User: The target is a transcriptional regulator from Ignavibacteria, possibly just one domain of it, and the binder is a nanobody.

Target: MKNKFALVFFLLSFYANQLFSQQGEYPLVSVPQTHDRDIPSGWLLGGSNPQDYAVGVDLGENVSGYASAYLKAVSSKPVGFVTLMQNFKANNYRAQRIKLSASIKTKYLAGWAALWMRVNDIGGKPLSFDDMRNRPLVGTSEWTMVEVVLDVPSISDEISFGLLLQGKGQIWIDNIKISIVNNDVPVTDVLKNKSESYSPKNLDFEE

Starting nanobody: QVQLVESGGGLVQPGRSLRLSCAASGYTSLFFFSAWYRQAPGKQRELVASIFGARRITYADSVKGRFTISRDNGKNTVYLQMNSLKPEDTAVYYCNVDFNSYWGQGTQVTVSS

The predicted pose of the binder on its target:
């Protein structure tokens, strides 16, 4: 039964006696159980309720090349969210800081949308994460560059990233890049507490 | 391989509470995505509540204010606290993590007078 391809059934139960395989089967939510969607090659469709949304490639909208990918609500009252995403192994990025950048266009966003990224260890523990919670994409905007900057610790196993839409509207993404950056570039990690202080300040009362 | 086991369902009177649990084995973090869905007889499975990342929690309108989703990453468990239960909450409840494509057996919740 390995008919492949169109459905993502590869996370099979024969890993049941494997110690830490977290890759179960995914035939329900993230697969074209909504077979009315044009998922771009190399990408996965996920989300809490992807059937309220459409995904595809727009040949009439782009920043570079010939096309962009989009997520669009198709229900008049969409429930949950959809994400267009990828996972890849962290091997080439360990002990480095990476920047995910993309050009994003939005139209009539009524809920929220984001570029997101997660770095996790072999057990699935999150090591760094950003879903743009503190800087959400809203409304209507022409093409704008959006960035996510995360550390990839030495124990990292997998990096996941994607574009997310919840609610009405449409969002486009193009010109996606992942690059290694210097530690001088500030992280956008939402797991780190910016208010933490590791040393006292202003002890001479002159600041 | 992720395995999901839902528990905590039962038969209760309207206005009462139940707490559902979802044990995820073969997986050590629920951080990325955790959700509860429900399916009443003859209806499609619908989203009840979800957590995405650390803080993004969403509820279906029909349960907002009555249900609370939470998780304990140390126990690899997702919870659904269901207060003020109504007959229309009667369904089989399922959890999901990390957009996993297969489902557990679910746990039956029946609310009737």
């Amino acid at each position: 039964m390995k008919n492949k391809f169109a459905l993502v059934f590869f996370l099979l139960s024969f890993y049941a006696n494997q110690l830490f395989s977290q890759q179960g089967e995914y035939p329900l939510v993230s697969v074209p159980q909504t077979h009315d969607r044009d998922i771009p090659s190399g990408w996965l469709l996920g989300g809490s309720n992807p059937q309220d949304y459409a995904v595809g490639v727009d040949l009439g909208e782009n920043v570079s090349g010939y096309a962009s990918a989009y997520l669009k609500a198709v229900s008049s009252k969409p429930v949950g969210f959809v994400t267009l995403m990828q996972n890849f192994k962290a091997n080439n990025y360990r002990a480095q800081r990476i920047k995910l950048s993309a050009s994003i266009k939005t139209k009539y966003l009524a809920g929220w949308a984001a570029l997101w990224m997660r770095v996790n260890d072999i057990g699935g523990k999150p090591l760094s994460f950003d879903d743009m919670r503190n800087r959400p994409l809203v409304g209507t905007s022409e093409w704008t560059m959006v960035e996510v900057v995360l550390d990839v610790p030495s124990i990292s196993d997998e990096i996941s990233f994607g574009l997310l839409l919840q609610g009405k509207g449409q969002i486009w993404i193009d010109n996606i890049k992942i690059s290694i950056v210097n530690n001088d570039v500030p992280v956008t990690d939402v797991l780190k507490n910016k208010s933490e202080s590791y040393s006292p300040k202003n002890l001479d009362f002159e600041e | 391989q992720v395995q999901l086991v839902e528990s905590g369902g039962g038969l209760v009177q309207p206005g009462r509470s139940l707490r559902l649990s979802c044990a995820a084995s073969g997986y050590t973090s629920l951080f990325f995505f955790s959700a509860w869905y429900r399916q009443a007889p003859g209806k499609q499975r619908e989203l009840v509540a979800s957590i995405f990342g650390a803080r993004r929690i969403t509820y279906a309108d029909s349960v907002k204010g009555r249900f609370t989703i939470s998780r304990d990453n140390g126990k690899n468990t997702v919870y659904l606290q269901m207060n003020s239960l109504k007959p229309e909450d009667t369904a089989v409840y399922y959890c999901n993590v990390d957009f996993n494509s297969y489902w557990g057996q679910g746990t039956q919740v029946t609310v009737s007078s």

What is the site like?

Reply: It spans strands and loops, with target aromatics such as Phe81, Trp112, Trp116 and Phe129 alongside charged Arg118, Asp131 and Arg133. Numbering is sequential along each chain, without an antibody scheme. All structures and binding effects here are predicted, not measured.

User: In the first trial, do the nanobody mutations Thr28 to Asn and Arg56 to Phe improve on the start?

Reply: No, they are a predicted step backward. Asn28 loses threonine's hydrogen bonds to target Gly123. Phe56 keeps contact with target Trp112 and reaches Gln166, but gives up the salt bridge to Asp131. The pose shifts, and either loss could be responsible.

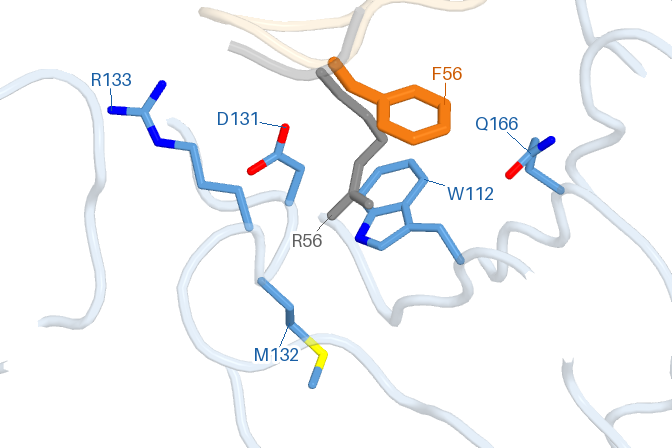
Arg56 to Phe near target Trp112 and Asp131, with the old side chain gray, the new orange and target residues blue. Each close-up shows one of several predicted models, with close polar atoms joined by dashes; the text goes by what most predictions agree on, which may be fewer bonds.

User: Do Leu30 to Gly and Arg56 to Phe favour binding?

Reply: They strongly disfavour it in the prediction, leaving no reliable pose. Phe56 again cannot bridge to target Asp131. Leu30 has no steady target contact, so glycine may instead loosen CDR1.

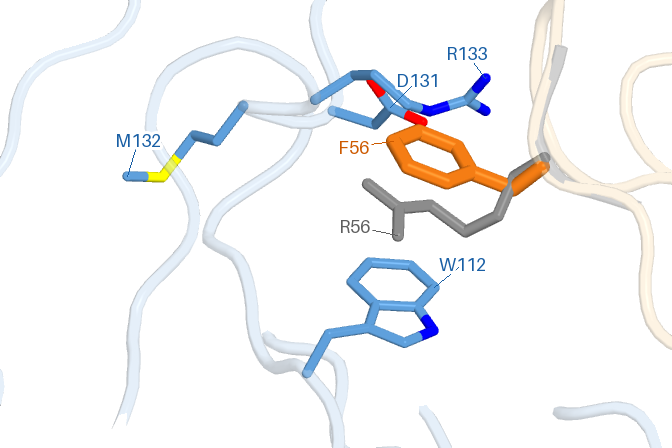
Arg56 to Phe near target Trp112 and Arg133.

User: Do Tyr27 to Ser and Ser101 to Tyr make the association less stable?

Reply: Yes, far less, by prediction, and the pose is uncertain. Tyr27 only grazes target Arg118, while Ser101 hydrogen-bonds to the backbone of target Tyr26, where a bulky ring may not fit.

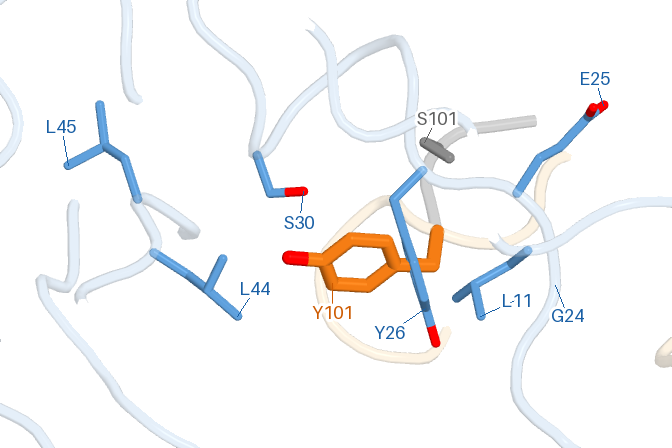
Ser101 to Tyr near target Glu25 and Tyr26.

User: Which binds more tightly, the running best or a variant with Phe52 to Asp, Phe99 to Met and Tyr102 to Ser?

Reply: The running best is predicted to, by far; the variant has no dependable pose. Phe52 lies against target Phe81, Trp116, Phe129 and Leu164, probably poor surroundings for a charge. Also gone are the rings of Phe99, over target Gly46, Gly47 and Met85, and Tyr102, against target Gly24.

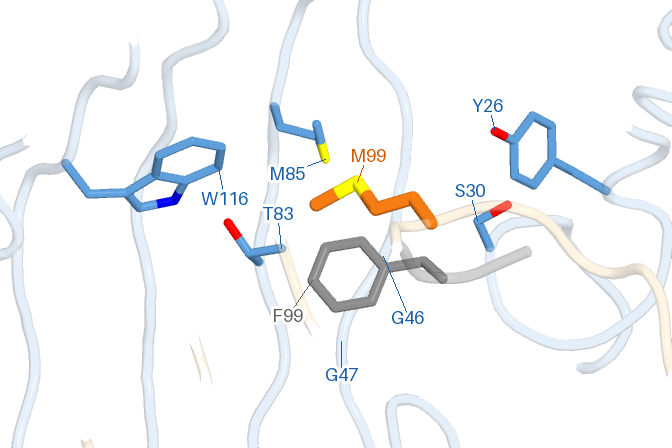
Phe99 to Met near target Gly46, Gly47 and Met85.

User: Do Tyr27 to Leu and Phe31 to Leu improve affinity?

Reply: No, predicted affinity drops sharply, with no trustworthy pose. Tyr27 contributes little contact, but Phe31 rests on target Pro126, Phe129 and Leu191. Either ring might also support CDR1's shape.

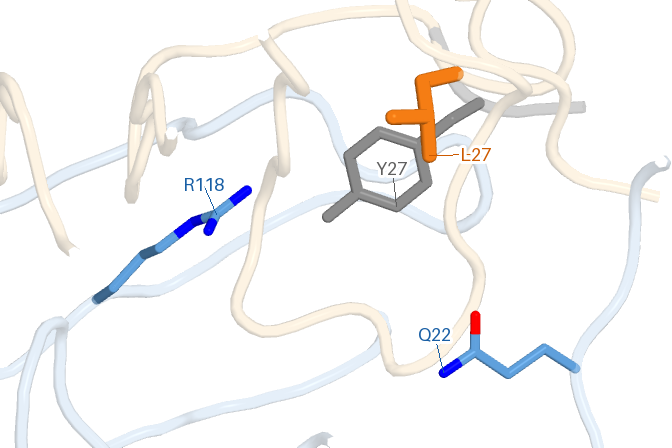
Tyr27 to Leu near target Gln22 and Arg118.

User: Is Asp98 to Phe with Asn100 to Met an improvement?

Reply: No, it is a large predicted step backward, without a clear pose. Phenylalanine cannot replace Asp98's salt bridge to target Arg118, which may matter. Asn100 only brushes the target around Glu25.

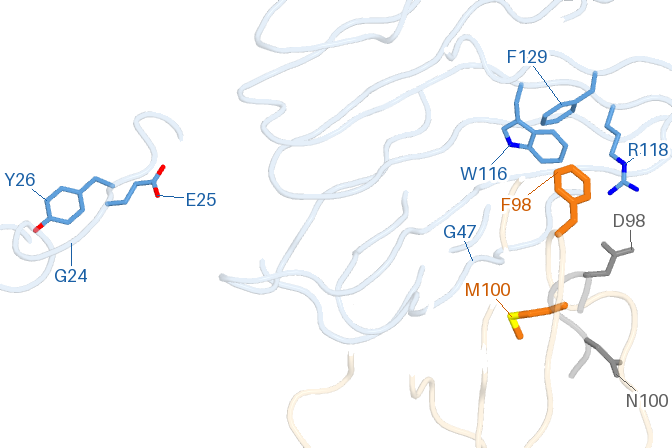
Asp98 to Phe and Asn100 to Met near target Arg118 and Glu25.

User: Do Gly26 to Tyr, Ser29 to Thr and Phe33 to Tyr favour binding?

Reply: They are predicted to disfavour it heavily, and no convincing pose emerges. Gly26 has no steady contact, Ser29 hydrogen-bonds to target Gly124, and Phe33 sits against target Ser48 and Phe81. Each replacement adds bulk, perhaps crowding CDR1.

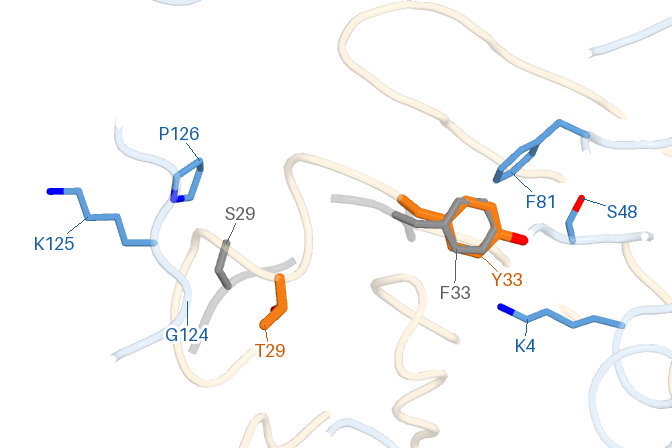
Phe33 to Tyr and Ser29 to Thr near target Phe81 and Gly124.

User: Do Tyr27 to Phe and Arg55 to Thr destabilise the association?

Reply: No, predicted stability is about the same, so the start remains the running best. Phe27 stays aromatic but loses a faint contact. Thr55 removes a positive charge beside target Arg133, a relief possibly offset as the pose shifts and nanobody Asp98 loses its salt bridge.

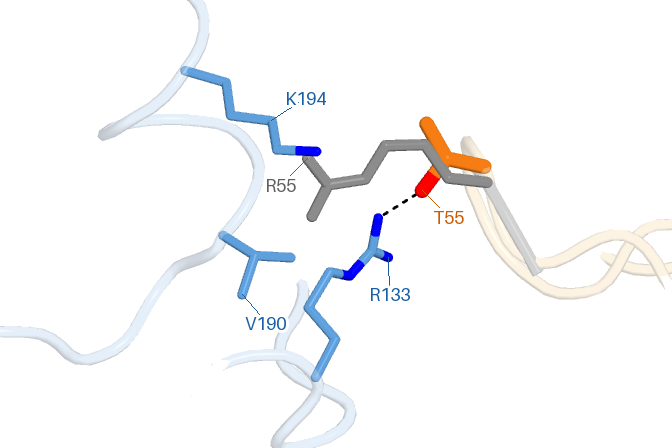
Arg55 to Thr near target Arg133.

User: Which binds more tightly, the running best or Ala54 to Ile with Arg55 to Asp?

Reply: The variant is predicted to, and becomes the running best. Ile54 packs against target Leu191, which alanine scarcely reaches, and Asp55 turns repulsion from target Arg133 into a salt bridge. Both plausibly help. The pose shifts, taking nanobody Phe52 off target Phe129.

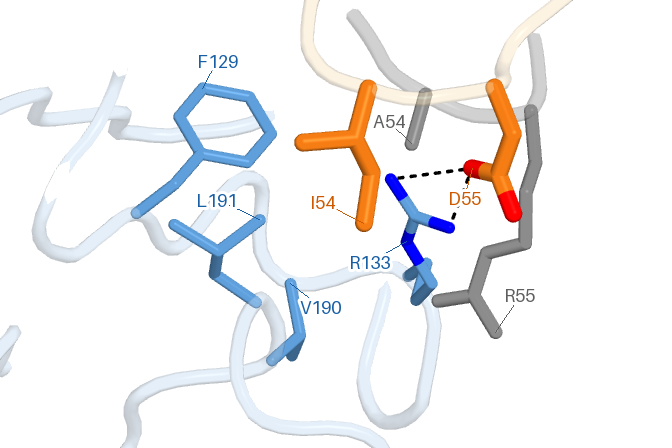
Ala54 to Ile and Arg55 to Asp near target Leu191 and Arg133.

User: From there, do Phe31 to Tyr, Phe52 to Tyr and Ile54 to Glu improve affinity?

Reply: No, predicted affinity drops. In a shifted pose, Tyr31, whose predecessor now lacks steady contact, hydrogen-bonds to target Arg133, and Tyr52 to target Asp131. Glu54 trades packing on target Leu191 for a salt bridge to Lys194. The new bonds may not repay the cost of shedding water from these polar groups.

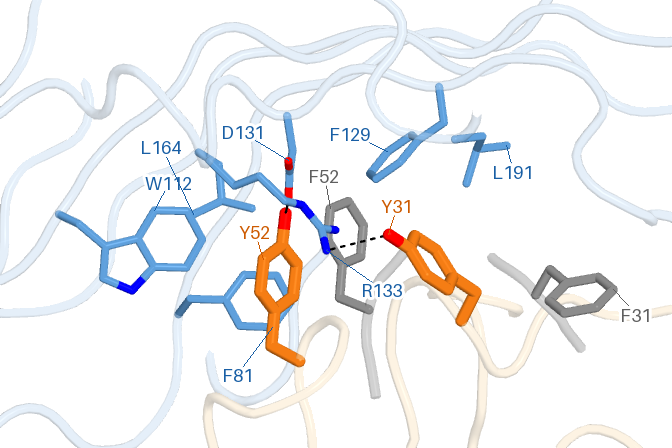
Phe52 to Tyr and Phe31 to Tyr near target Asp131 and Arg133.

User: Is Ile54 to Val with Arg56 to Ile an improvement?

Reply: No, it is predicted to be a setback. The shorter Val54 meets target Arg133 instead of Leu191, while Ile56, like arginine, touches target Trp112. The pose shifts and framework packing on target Ser48 and Val79 is lost, which may contribute.

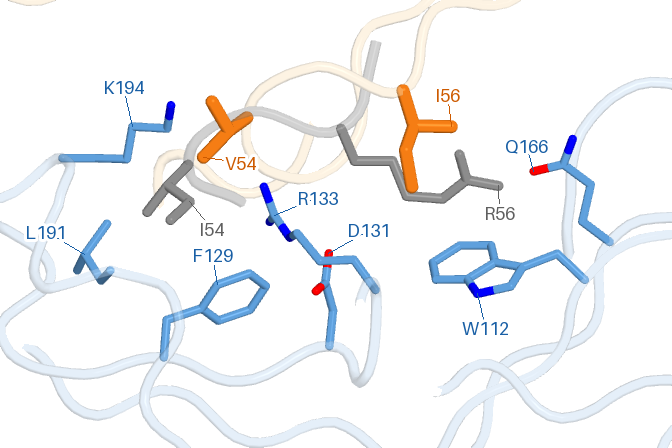
Arg56 to Ile and Ile54 to Val near target Trp112 and Leu191.

User: Do Ser29 to Leu and Phe52 to Asp favour binding?

Reply: They greatly disfavour predicted binding, leaving the pose unresolved. Leucine lacks Ser29's hydroxyl for bonding to target Gly124, and Asp52 again replaces a ring in a hydrophobic patch, a likely but not isolated cause.

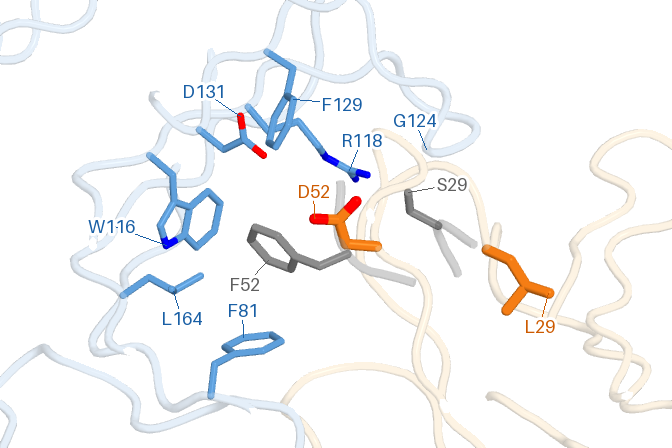
Phe52 to Asp and Ser29 to Leu near target Trp116 and Gly124.

User: Do Phe31 to Leu, Phe33 to Pro and Gly53 to Pro make the association less stable?

Reply: Yes, much less in the prediction, with no credible pose. Phe33's ring against target Ser48 and Phe81 is removed. Phe31 and Gly53 make little contact, but the prolines may distort both loops.

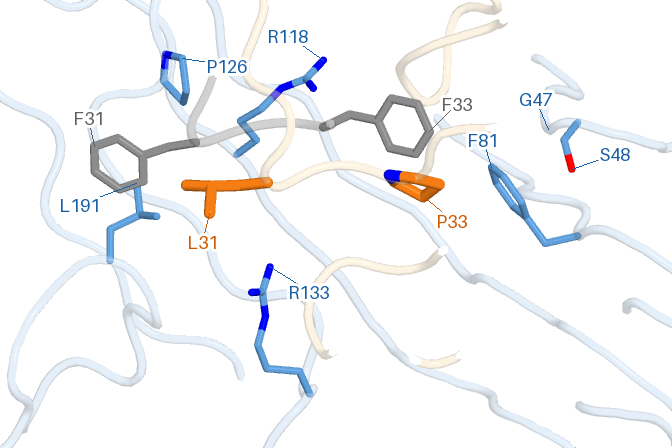
Phe31 to Leu and Phe33 to Pro near target Pro126 and Phe81.

User: Which binds more tightly, the running best or Arg56 to Tyr with Phe99 to Tyr?

Reply: The running best, by a wide predicted margin; the variant cannot be placed reliably. Arg56 touches target Trp112, while Phe99 lies over target Gly46, Gly47, Thr83 and Met85, perhaps leaving no room for a hydroxyl. Either tyrosine could be responsible.

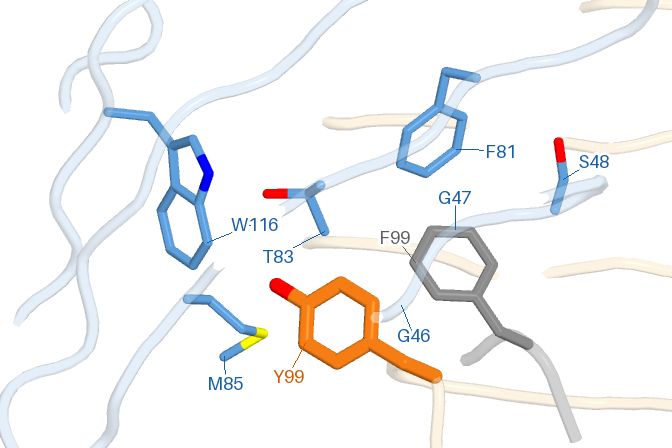
Phe99 to Tyr near target Gly47, Thr83 and Met85.

User: Do Gly53 to Leu, Arg56 to Phe and Thr58 to Ile improve affinity?

Reply: Yes, predicted affinity improves, making this the running best. In a shifted pose, Leu53 packs on target Trp116 and Phe129, and Ile58 on target Gly80 and Phe81, where the old residues made little contact. Phe56 extends beyond target Trp112 to Phe81, Leu164 and Gln166. Broader hydrophobic cover probably helps, though Phe56 also appears in two poorer variants, so its value may depend on its neighbours.

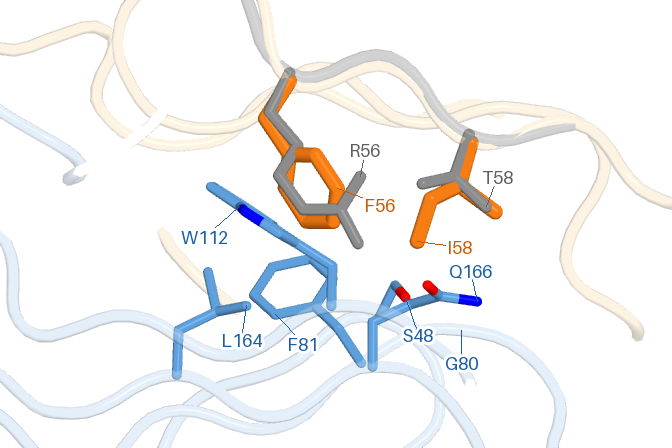
Arg56 to Phe and Thr58 to Ile near target Phe81, Trp112 and Leu164.

User: Are Asp55 to Tyr, Phe56 to Arg and Ile58 to Thr an improvement?

Reply: No, they are a large predicted step backward. The pose shifts, and Tyr55 touches target Arg133 and Leu191 without the salt bridge. Arg56 retains only target Trp112, and Thr58 has no steady contact. Leu53 evidently cannot compensate.

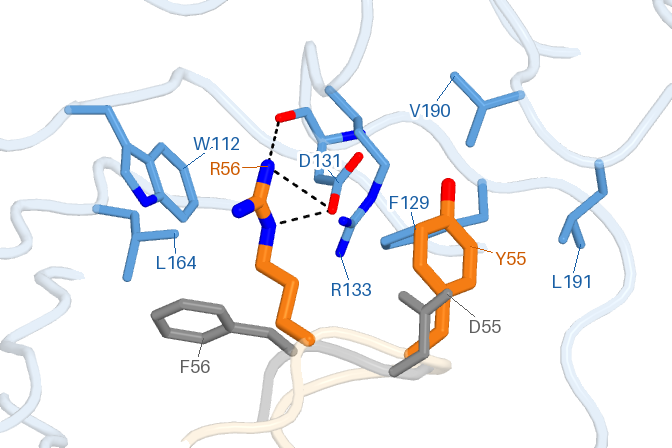
Phe56 to Arg and Asp55 to Tyr near target Trp112 and Arg133.

User: Which design is best overall?

Reply: The one carrying Gly53 to Leu, Ala54 to Ile, Arg55 to Asp, Arg56 to Phe and Thr58 to Ile, all in CDR2. It is predicted to bind far better than the start, with a confidently modelled interface.

Final nanobody: QVQLVESGGGLVQPGRSLRLSCAASGYTSLFFFSAWYRQAPGKQRELVASIFLIDFIIYADSVKGRFTISRDNGKNTVYLQMNSLKPEDTAVYYCNVDFNSYWGQGTQVTVSS

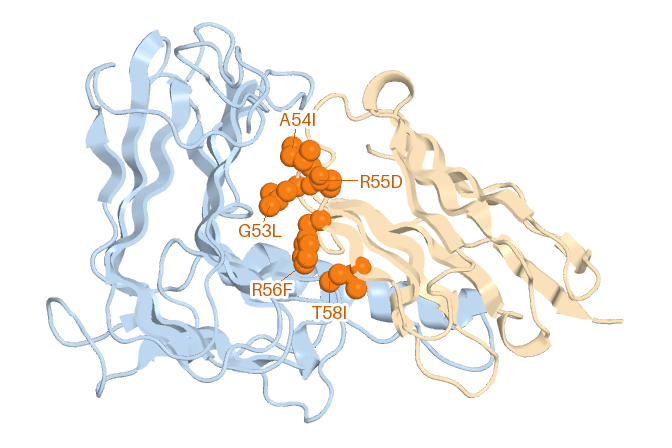
The final complex, target pale blue and nanobody pale orange, with changed side chains as orange spheres.

User: What does this target want from a binder?

Reply: The predictions favour broad hydrophobic cover of its aromatic face. That means nanobody Phe52 and Phe56 against target Phe81 and Leu164, Leu53 on Trp116 and Phe129, Ile54 on Leu191, and Ile58 by Gly80. Nanobody Phe32, Phe33 and Phe99 complete the packing. Position 55 appears to want an acid facing target Arg133, even with Asp131 nearby.

They disfavour variants with charge at nanobody position 52, hydroxyls on the rings at 33, 52 or 99, prolines at 33 and 53, or a non-aromatic residue at 27. Since every trial combines mutations, these preferences for individual positions remain inferences.